# Nanobody design against bacterial small ribosomal subunit protein bS6

Target sequence: MTKYELTLLLPEEAEVKNIKELITILKGKIEKEDTWGKRNLAYPIKKAASAFYFHWLIDIDHGNVNELKKKLNFNEKLIRYLLLKI

Starting nanobody, numbered sequentially along the chain: QVQLVESGGGLVQAGGSLRLSCAASERIESLYTVGWFRQAPGKEREFVAAIIPRLGVIDYADSVKGRFTISRDNNKNTISLQMNSLKPEDTAVYYCAARNSNRISTSPEDYDHWGQGTQVTVSS

Modelled complex:
Amino acid sequence: MTKYELTLLLPEEAEVKNIKELITILKGKIEKEDTWGKRNLAYPIKKAASAFYFHWLIDIDHGNVNELKKKLNFNEKLIRYLLLKI
Amino acid sequence: QVQLVESGGGLVQAGGSLRLSCAASERIESLYTVGWFRQAPGKEREFVAAIIPRLGVIDYADSVKGRFTISRDNNKNTISLQMNSLKPEDTAVYYCAARNSNRISTSPEDYDHWGQGTQVTVSS
Repeated sequence: MTKYELTLLLPEEAEVKNIKELITILKGKIEKEDTWGKRNLAYPIKKAASAFYFHWLIDIDHGNVNELKKKLNFNEKLIRYLLLKI
Repeated sequence: QVQLVESGGGLVQAGGSLRLSCAASERIESLYTVGWFRQAPGKEREFVAAIIPRLGVIDYADSVKGRFTISRDNNKNTISLQMNSLKPEDTAVYYCAARNSNRISTSPEDYDHWGQGTQVTVSS
């Protein structure tokens, strides 16, 4: 298990549940959830001027990280994400 | 090690404008959170604004909201702070800082890298 910082921008708060389920399917765990609510963006992204901002600490096996990234990249509702190994 | 250099400070009359820039030794897209802080004489360093360049998420201190704008300039590889409607109480040394996390923080203690600062003086 390796620790990561996962930061998410979503158009609606409810969309986060699919990402939590994905982490569970990949045998990961969410250790800490910071929910920041709706935030303005410095630039429009996918025509959005604001988004729901989440910052999570997660544990996931390094062998599953690439699959996590692939699934996140295919999520059309996800405006943007950042994954940082810590 | 990231190095940060502020520029654009100076003397301006109240109601005027200044644009600060923070140049980084690394590409802006390699940075996580970049913040501006300021310190007036005899006071502690206080949060002004922050940006996560790769996400576009921004935050402002209440005292500057609506007057200051933080932005990134990919062409110049800088983070800028546009300061409008300046007041004498905005007089301070302004610092650019970077954090090794994509979580914005208003606490100077959470920032890992600091510039040397640039003086902003607003006269009445």

All structures here, and every gain, loss or lack of change in binding, were computed rather than measured.

## The CDR1 contact with target L84

The first variant carried Y32V in CDR1, where the tyrosine had rested against target L84. It ranked lower than the starting design, which remained the template, the design on which new changes were made. Valine still reached L84, so the drop may reflect a smaller side chain covering that leucine less well than a ring.

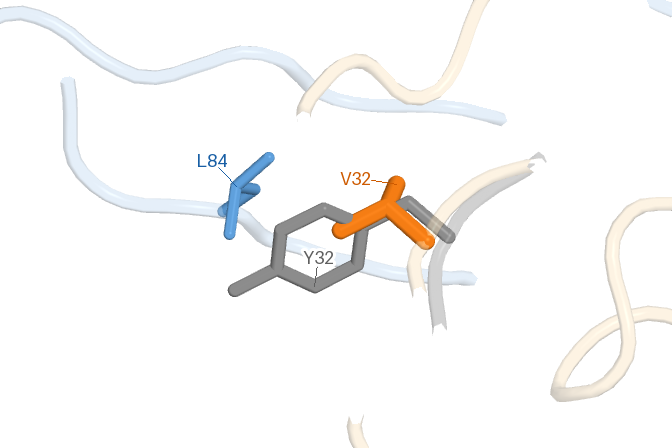
Y32V beside target L84, with the old side chain in gray, the new one in orange and target residues in blue. Each close-up shows one of several predicted models, with close polar atoms joined by dashes; the description keeps to bonds found in a majority of the models.

## CDR2 along target residues R39 to A42

D59N replaced a CDR2 aspartate that had only grazed target R39. Computed binding went up, and the variant became the template. The asparagine hydrogen-bonded to R39, and the backbone of binder G56 gained a hydrogen bond to target Y43. An acid might seem the natural partner for arginine, but a well-placed neutral amide was apparently worth more than a poorly engaged charge.

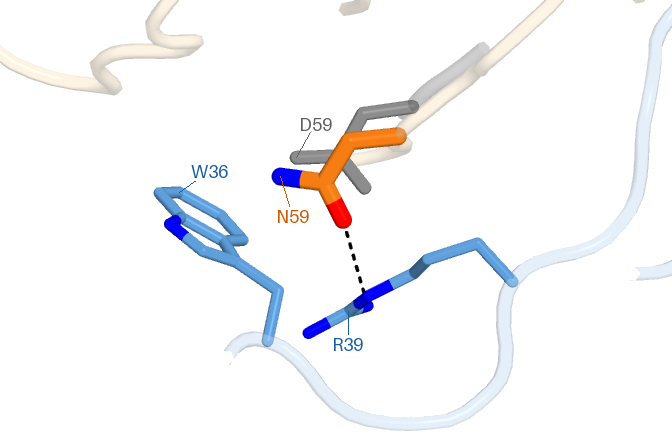
D59N with target W36 and R39.

Next door, I58T changed an isoleucine that had lain against target N40 and A42. This variant was predicted to bind more tightly and was carried forward. Threonine kept the A42 contact, paired its backbone with that of N40, and also hydrogen-bonded to the N40 backbone through its hydroxyl. It is branched like isoleucine but polar, which probably suited the exposed edge of this target strand.

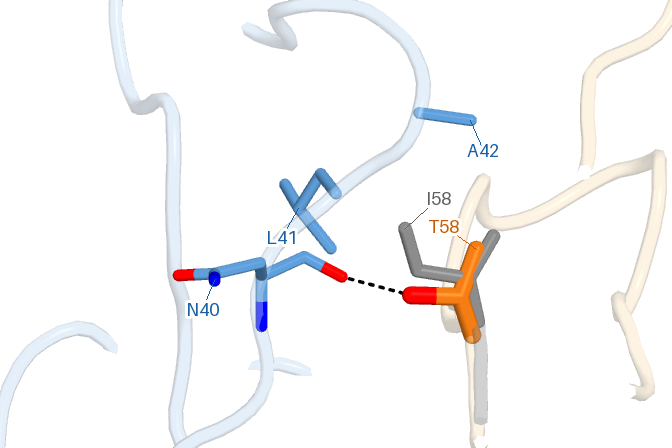
I58T with target N40, L41 and A42.

T58A then trimmed the threonine that bonded to target N40 and touched A42. Computed binding fell sharply, so the template kept T58. Alanine made only glancing contact with target R39 and N40, and even the backbone pairing disappeared. This suggested that the threonine side chain helped hold the two main chains together.

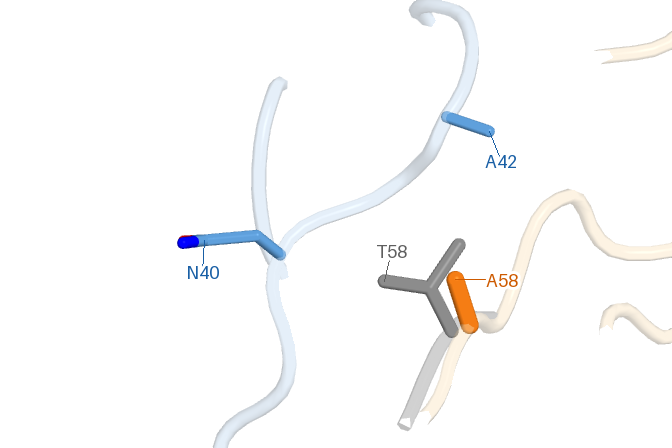
T58A with target N40 and A42.

## The CDRs across the target's sheet

One variant combined I51V, L55Y and N102F. Binder I51 had only brushed target A42, while L55 had nestled among target T7, L9, R80 and L82, its backbone bonded to Y43. Binder N102 had touched target T7 and made backbone hydrogen bonds to E5 and Y53. The variant ranked far lower and was dropped. It could not be placed reliably on the target, leaving no contacts to interpret. The added aromatic rings may have crowded the sheet, but no single change could be blamed.

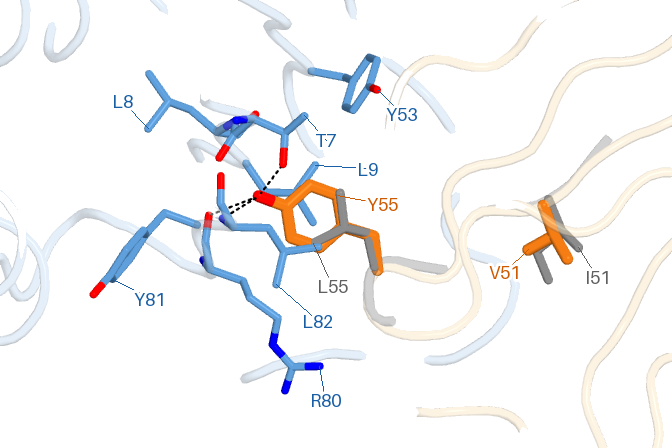
L55Y and I51V with target T7, L9, Y53, R80, L82 and their neighbors.

V57A, N59D and I104L came together. In the template, V57 had contacted target L9, R39 and Y53, and N59 had hydrogen-bonded to target R39. Binder I104 had leaned on target W36, with a backbone bond to Y53. Computed binding was essentially unchanged, and the template stood. Alanine made only faint contacts, but aspartate now formed a salt bridge with R39 and touched W36, while leucine added side-chain contact with Y53. Gains and losses may have cancelled.

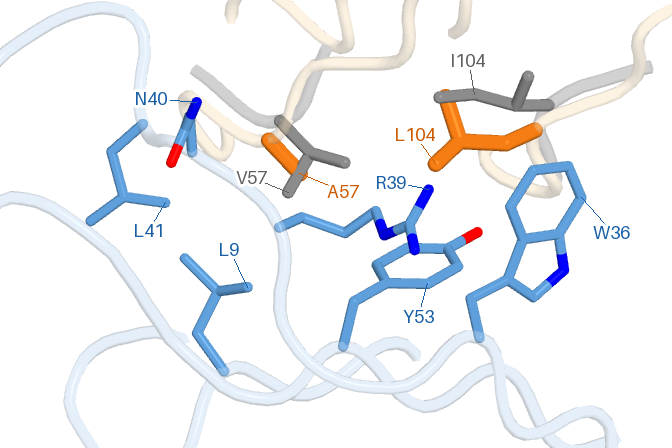
V57A and I104L with target L9, W36, R39, N40, L41 and Y53.

Y32F removed the hydroxyl from the CDR1 ring that lay on target L84. The variant ranked about level with the template and was not adopted. Phenylalanine preserved the L84 contact. Taken with the valine result, this implied that the ring mattered and its hydroxyl contributed little.

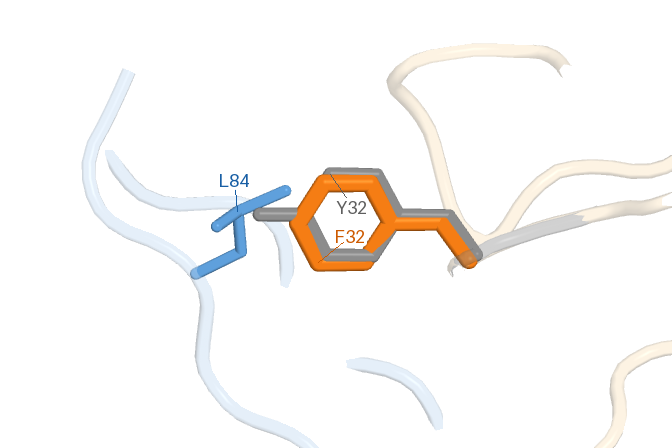
Y32F with target L84.

T58K, N59Q and N102K altered the threonine bonded to target N40, the asparagine bonded to target R39, and the CDR3 asparagine that met target E5, T7 and Y53. Together they were predicted to weaken binding greatly, and none was kept. No trustworthy bound arrangement emerged, so contacts could not explain the loss. Removing T58 was a plausible contributor, given the alanine result.

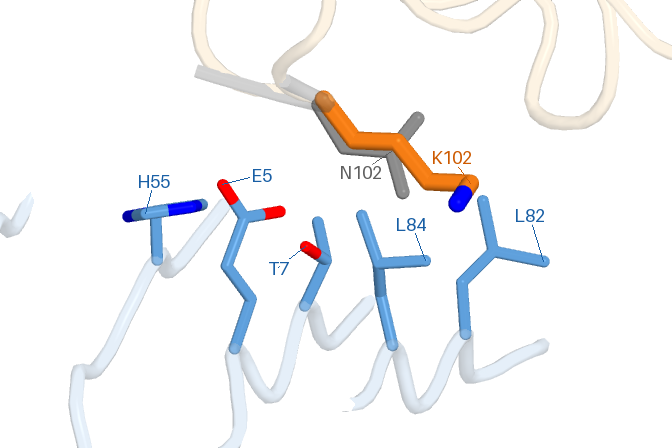
N102K, overlaid on the template's pose, with target E5, T7, H55, L82 and L84.

The same positions, with the same template contacts, next received T58R, N59Y and N102Y. Computed binding went down, and the template was retained. Arginine touched target A42 but lacked the hydrogen bonds to N40, and binder Y59 lay against target R39 without bonding to it. Binder Y102 kept its backbone bonds and reached target L82 and L84 as well as T7. The lost CDR2 hydrogen bonds may have outweighed that added hydrophobic contact.

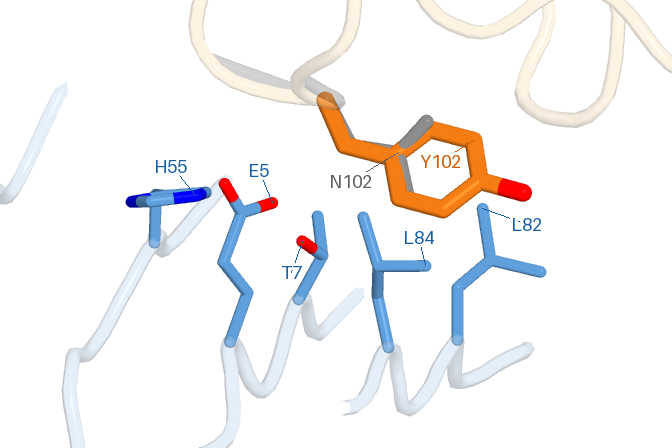
N102Y with target E5, T7, H55, L82 and L84.

## CDR2 around target Y53 and the Y43 loop

I52L swapped the isoleucine resting on target Y53 for its isomer. The variant was predicted to bind more weakly, so I52 stayed. Leucine scarcely reached Y53, and the backbones of binder R54, L55 and G56 all lost their hydrogen bonds to target Y43. Isoleucine branches closer to the backbone, and that shape probably helped support the CDR2 turn against the target loop.

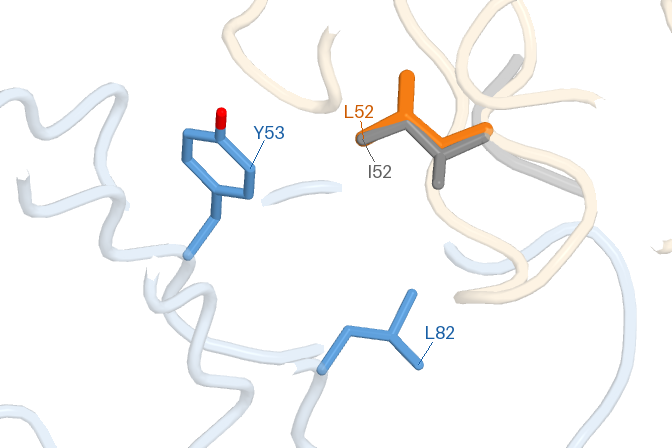
I52L with target Y53 and L82.

Another variant carried R54G, G56R and S101G. Binder R54 had touched target L82 and made backbone bonds to Y43 and R80. The backbone of binder G56 had bonded to target A42 and Y43, and binder S101 had hydrogen-bonded to target E5. The variant ranked far below the template and was discarded. Its position on the target was too uncertain for contacts to be read. New glycines could have loosened the loops, or arginine could have crowded the turn, but these effects were not separated.

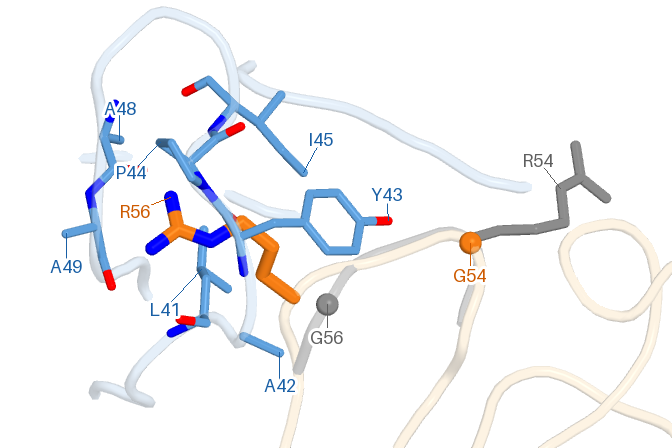
G56R and R54G, overlaid on the template's pose, with target L41 to I45, A48 and A49.

V57W enlarged the valine that sat among target L9, R39 and Y53. The change was predicted to impair binding and was not kept. Tryptophan left L9 and spread over target W36, K38, R39 and Y53. Meanwhile, binder T58 lost its side-chain bond to target N40 and its contact with A42. The bulky ring seemed to gain surface at the cost of its neighbor's fit.

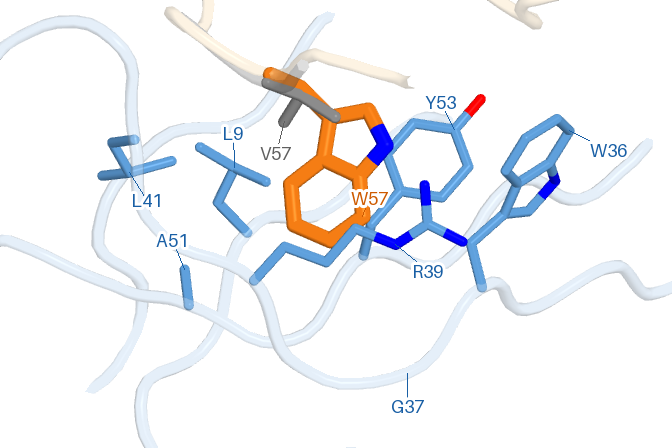
V57W with target L9, W36, R39, Y53 and nearby residues.

G56K put a side chain on the glycine whose backbone had bonded to target A42 and Y43. Computed binding dropped steeply, and glycine remained in the template. Lysine kept the A42 bond and touched target Y43 and I45, but the backbone bonds to Y43 were lost all along binder residues 53 to 56. The turn probably depended on glycine's small size or unusual backbone freedom, a reading also consistent with the earlier variant containing G56R.

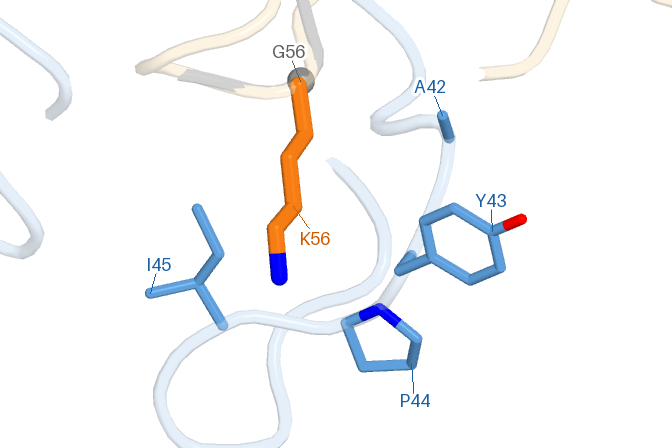
G56K with target A42, Y43, P44 and I45.

## CDR3 between target W36 and L84

N102P, I104L and S107R were introduced together. Binder N102 had touched target T7, with backbone bonds to E5 and Y53. Binder I104 had contacted target W36 and bonded to Y53, while S107 had no lasting partner on the target. The variant ranked higher, and all three changes entered the template.

Proline, which has no backbone NH, lost the E5 bond but kept the one to Y53 and settled against target L82 and L84. Leucine retained the contacts at position 104 and added side-chain contact with Y53, while arginine made no consistent contact. Better hydrophobic coverage and a stiffer loop were plausible reasons, although no change was tested alone.

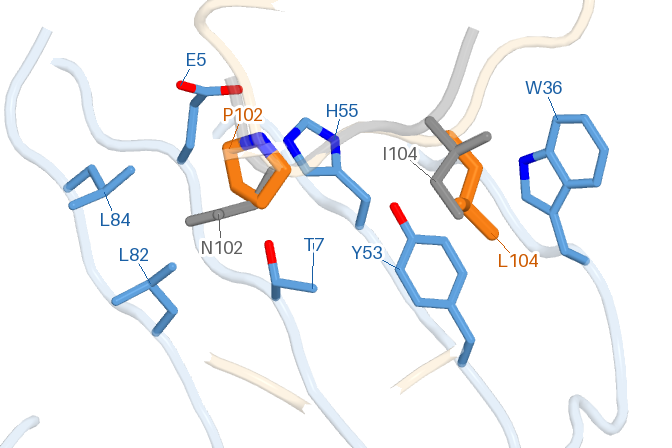
N102P and I104L with target E5, T7, W36, Y53, H55, L82 and L84.

R54L, P102L and L104P were made on this template. Binder R54 had engaged target R80 and L82, and binder P102 had covered target L82 and L84. Binder L104 had touched target W36 and Y53, and the backbones at both 102 and 104 had bonded to Y53. The variant was predicted to bind much more weakly and was set aside. Binder L54 kept the arginine's contacts, but L102 no longer reached target L84. Proline at 104 lost the backbone bond to Y53, as expected without an NH, and binder S101 lost its bond to target E5. The damage therefore seemed to lie in CDR3, though its cause was not isolated.

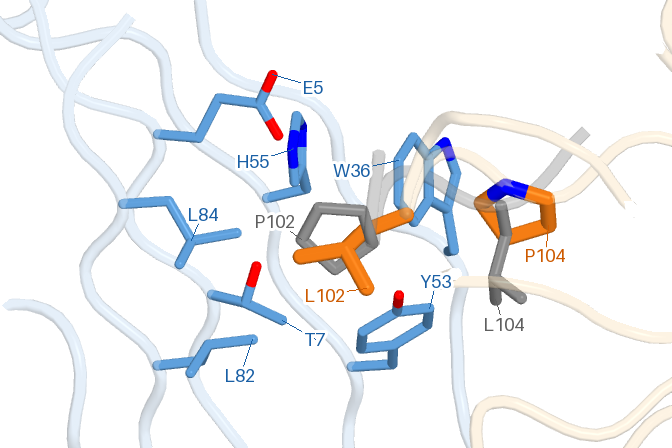
P102L and L104P with target E5, T7, W36, Y53, H55, L82 and L84.

T106K replaced a threonine that lay against target W36. Computed binding held about steady, and the template kept T106. Lysine touched W36 too, suggesting that its aliphatic stem could stand in for threonine.

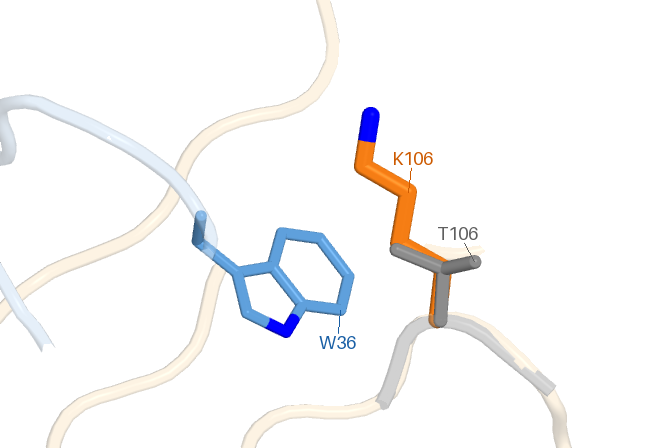
T106K with target W36.

## The interface as a whole

The best design carried I58T, D59N, N102P, I104L and S107R. It ranked far higher than the starting nanobody, and its interface was predicted with confidence.

Final sequence: QVQLVESGGGLVQAGGSLRLSCAASERIESLYTVGWFRQAPGKEREFVAAIIPRLGVTNYADSVKGRFTISRDNNKNTISLQMNSLKPEDTAVYYCAARNSPRLSTRPEDYDHWGQGTQVTVSS

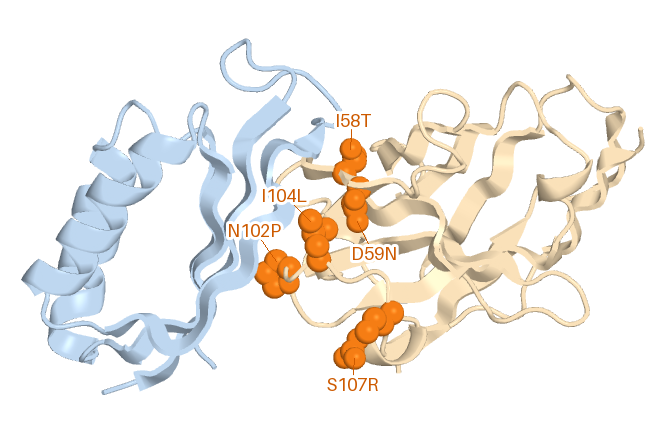
The final complex, with the target in pale blue, the binder in pale orange and the side chains that differ from the start as orange spheres.

The predictions favored a binder whose CDR2 backbone fitted closely along target R39 to Y43. On the binder, this called for glycine at 56, threonine at 58 to bond with the strand edge, and a short polar partner for target R39 at 59, where asparagine beat aspartate in the only direct comparison. Compact, branched I52 and V57 met target Y53, while binder R54 and L55 covered the patch around target R80 and L82.

In CDR3, the favored combination placed proline at 102 against target L82 and L84, and leucine at 104 against target W36 and Y53 with its backbone free to hydrogen-bond. Binder S101 and R103 supplied polar links to target E5 and D34, respectively. In CDR1, either tyrosine or phenylalanine served at 32.

The predictions argued against shrinking binder residues 32 or 58, moving the branch at 52, adding bulk at 56 or 57 and, less certainly, putting proline at 104. Extra side-chain contact generally did not pay when it disturbed the hydrogen bonds along CDR2.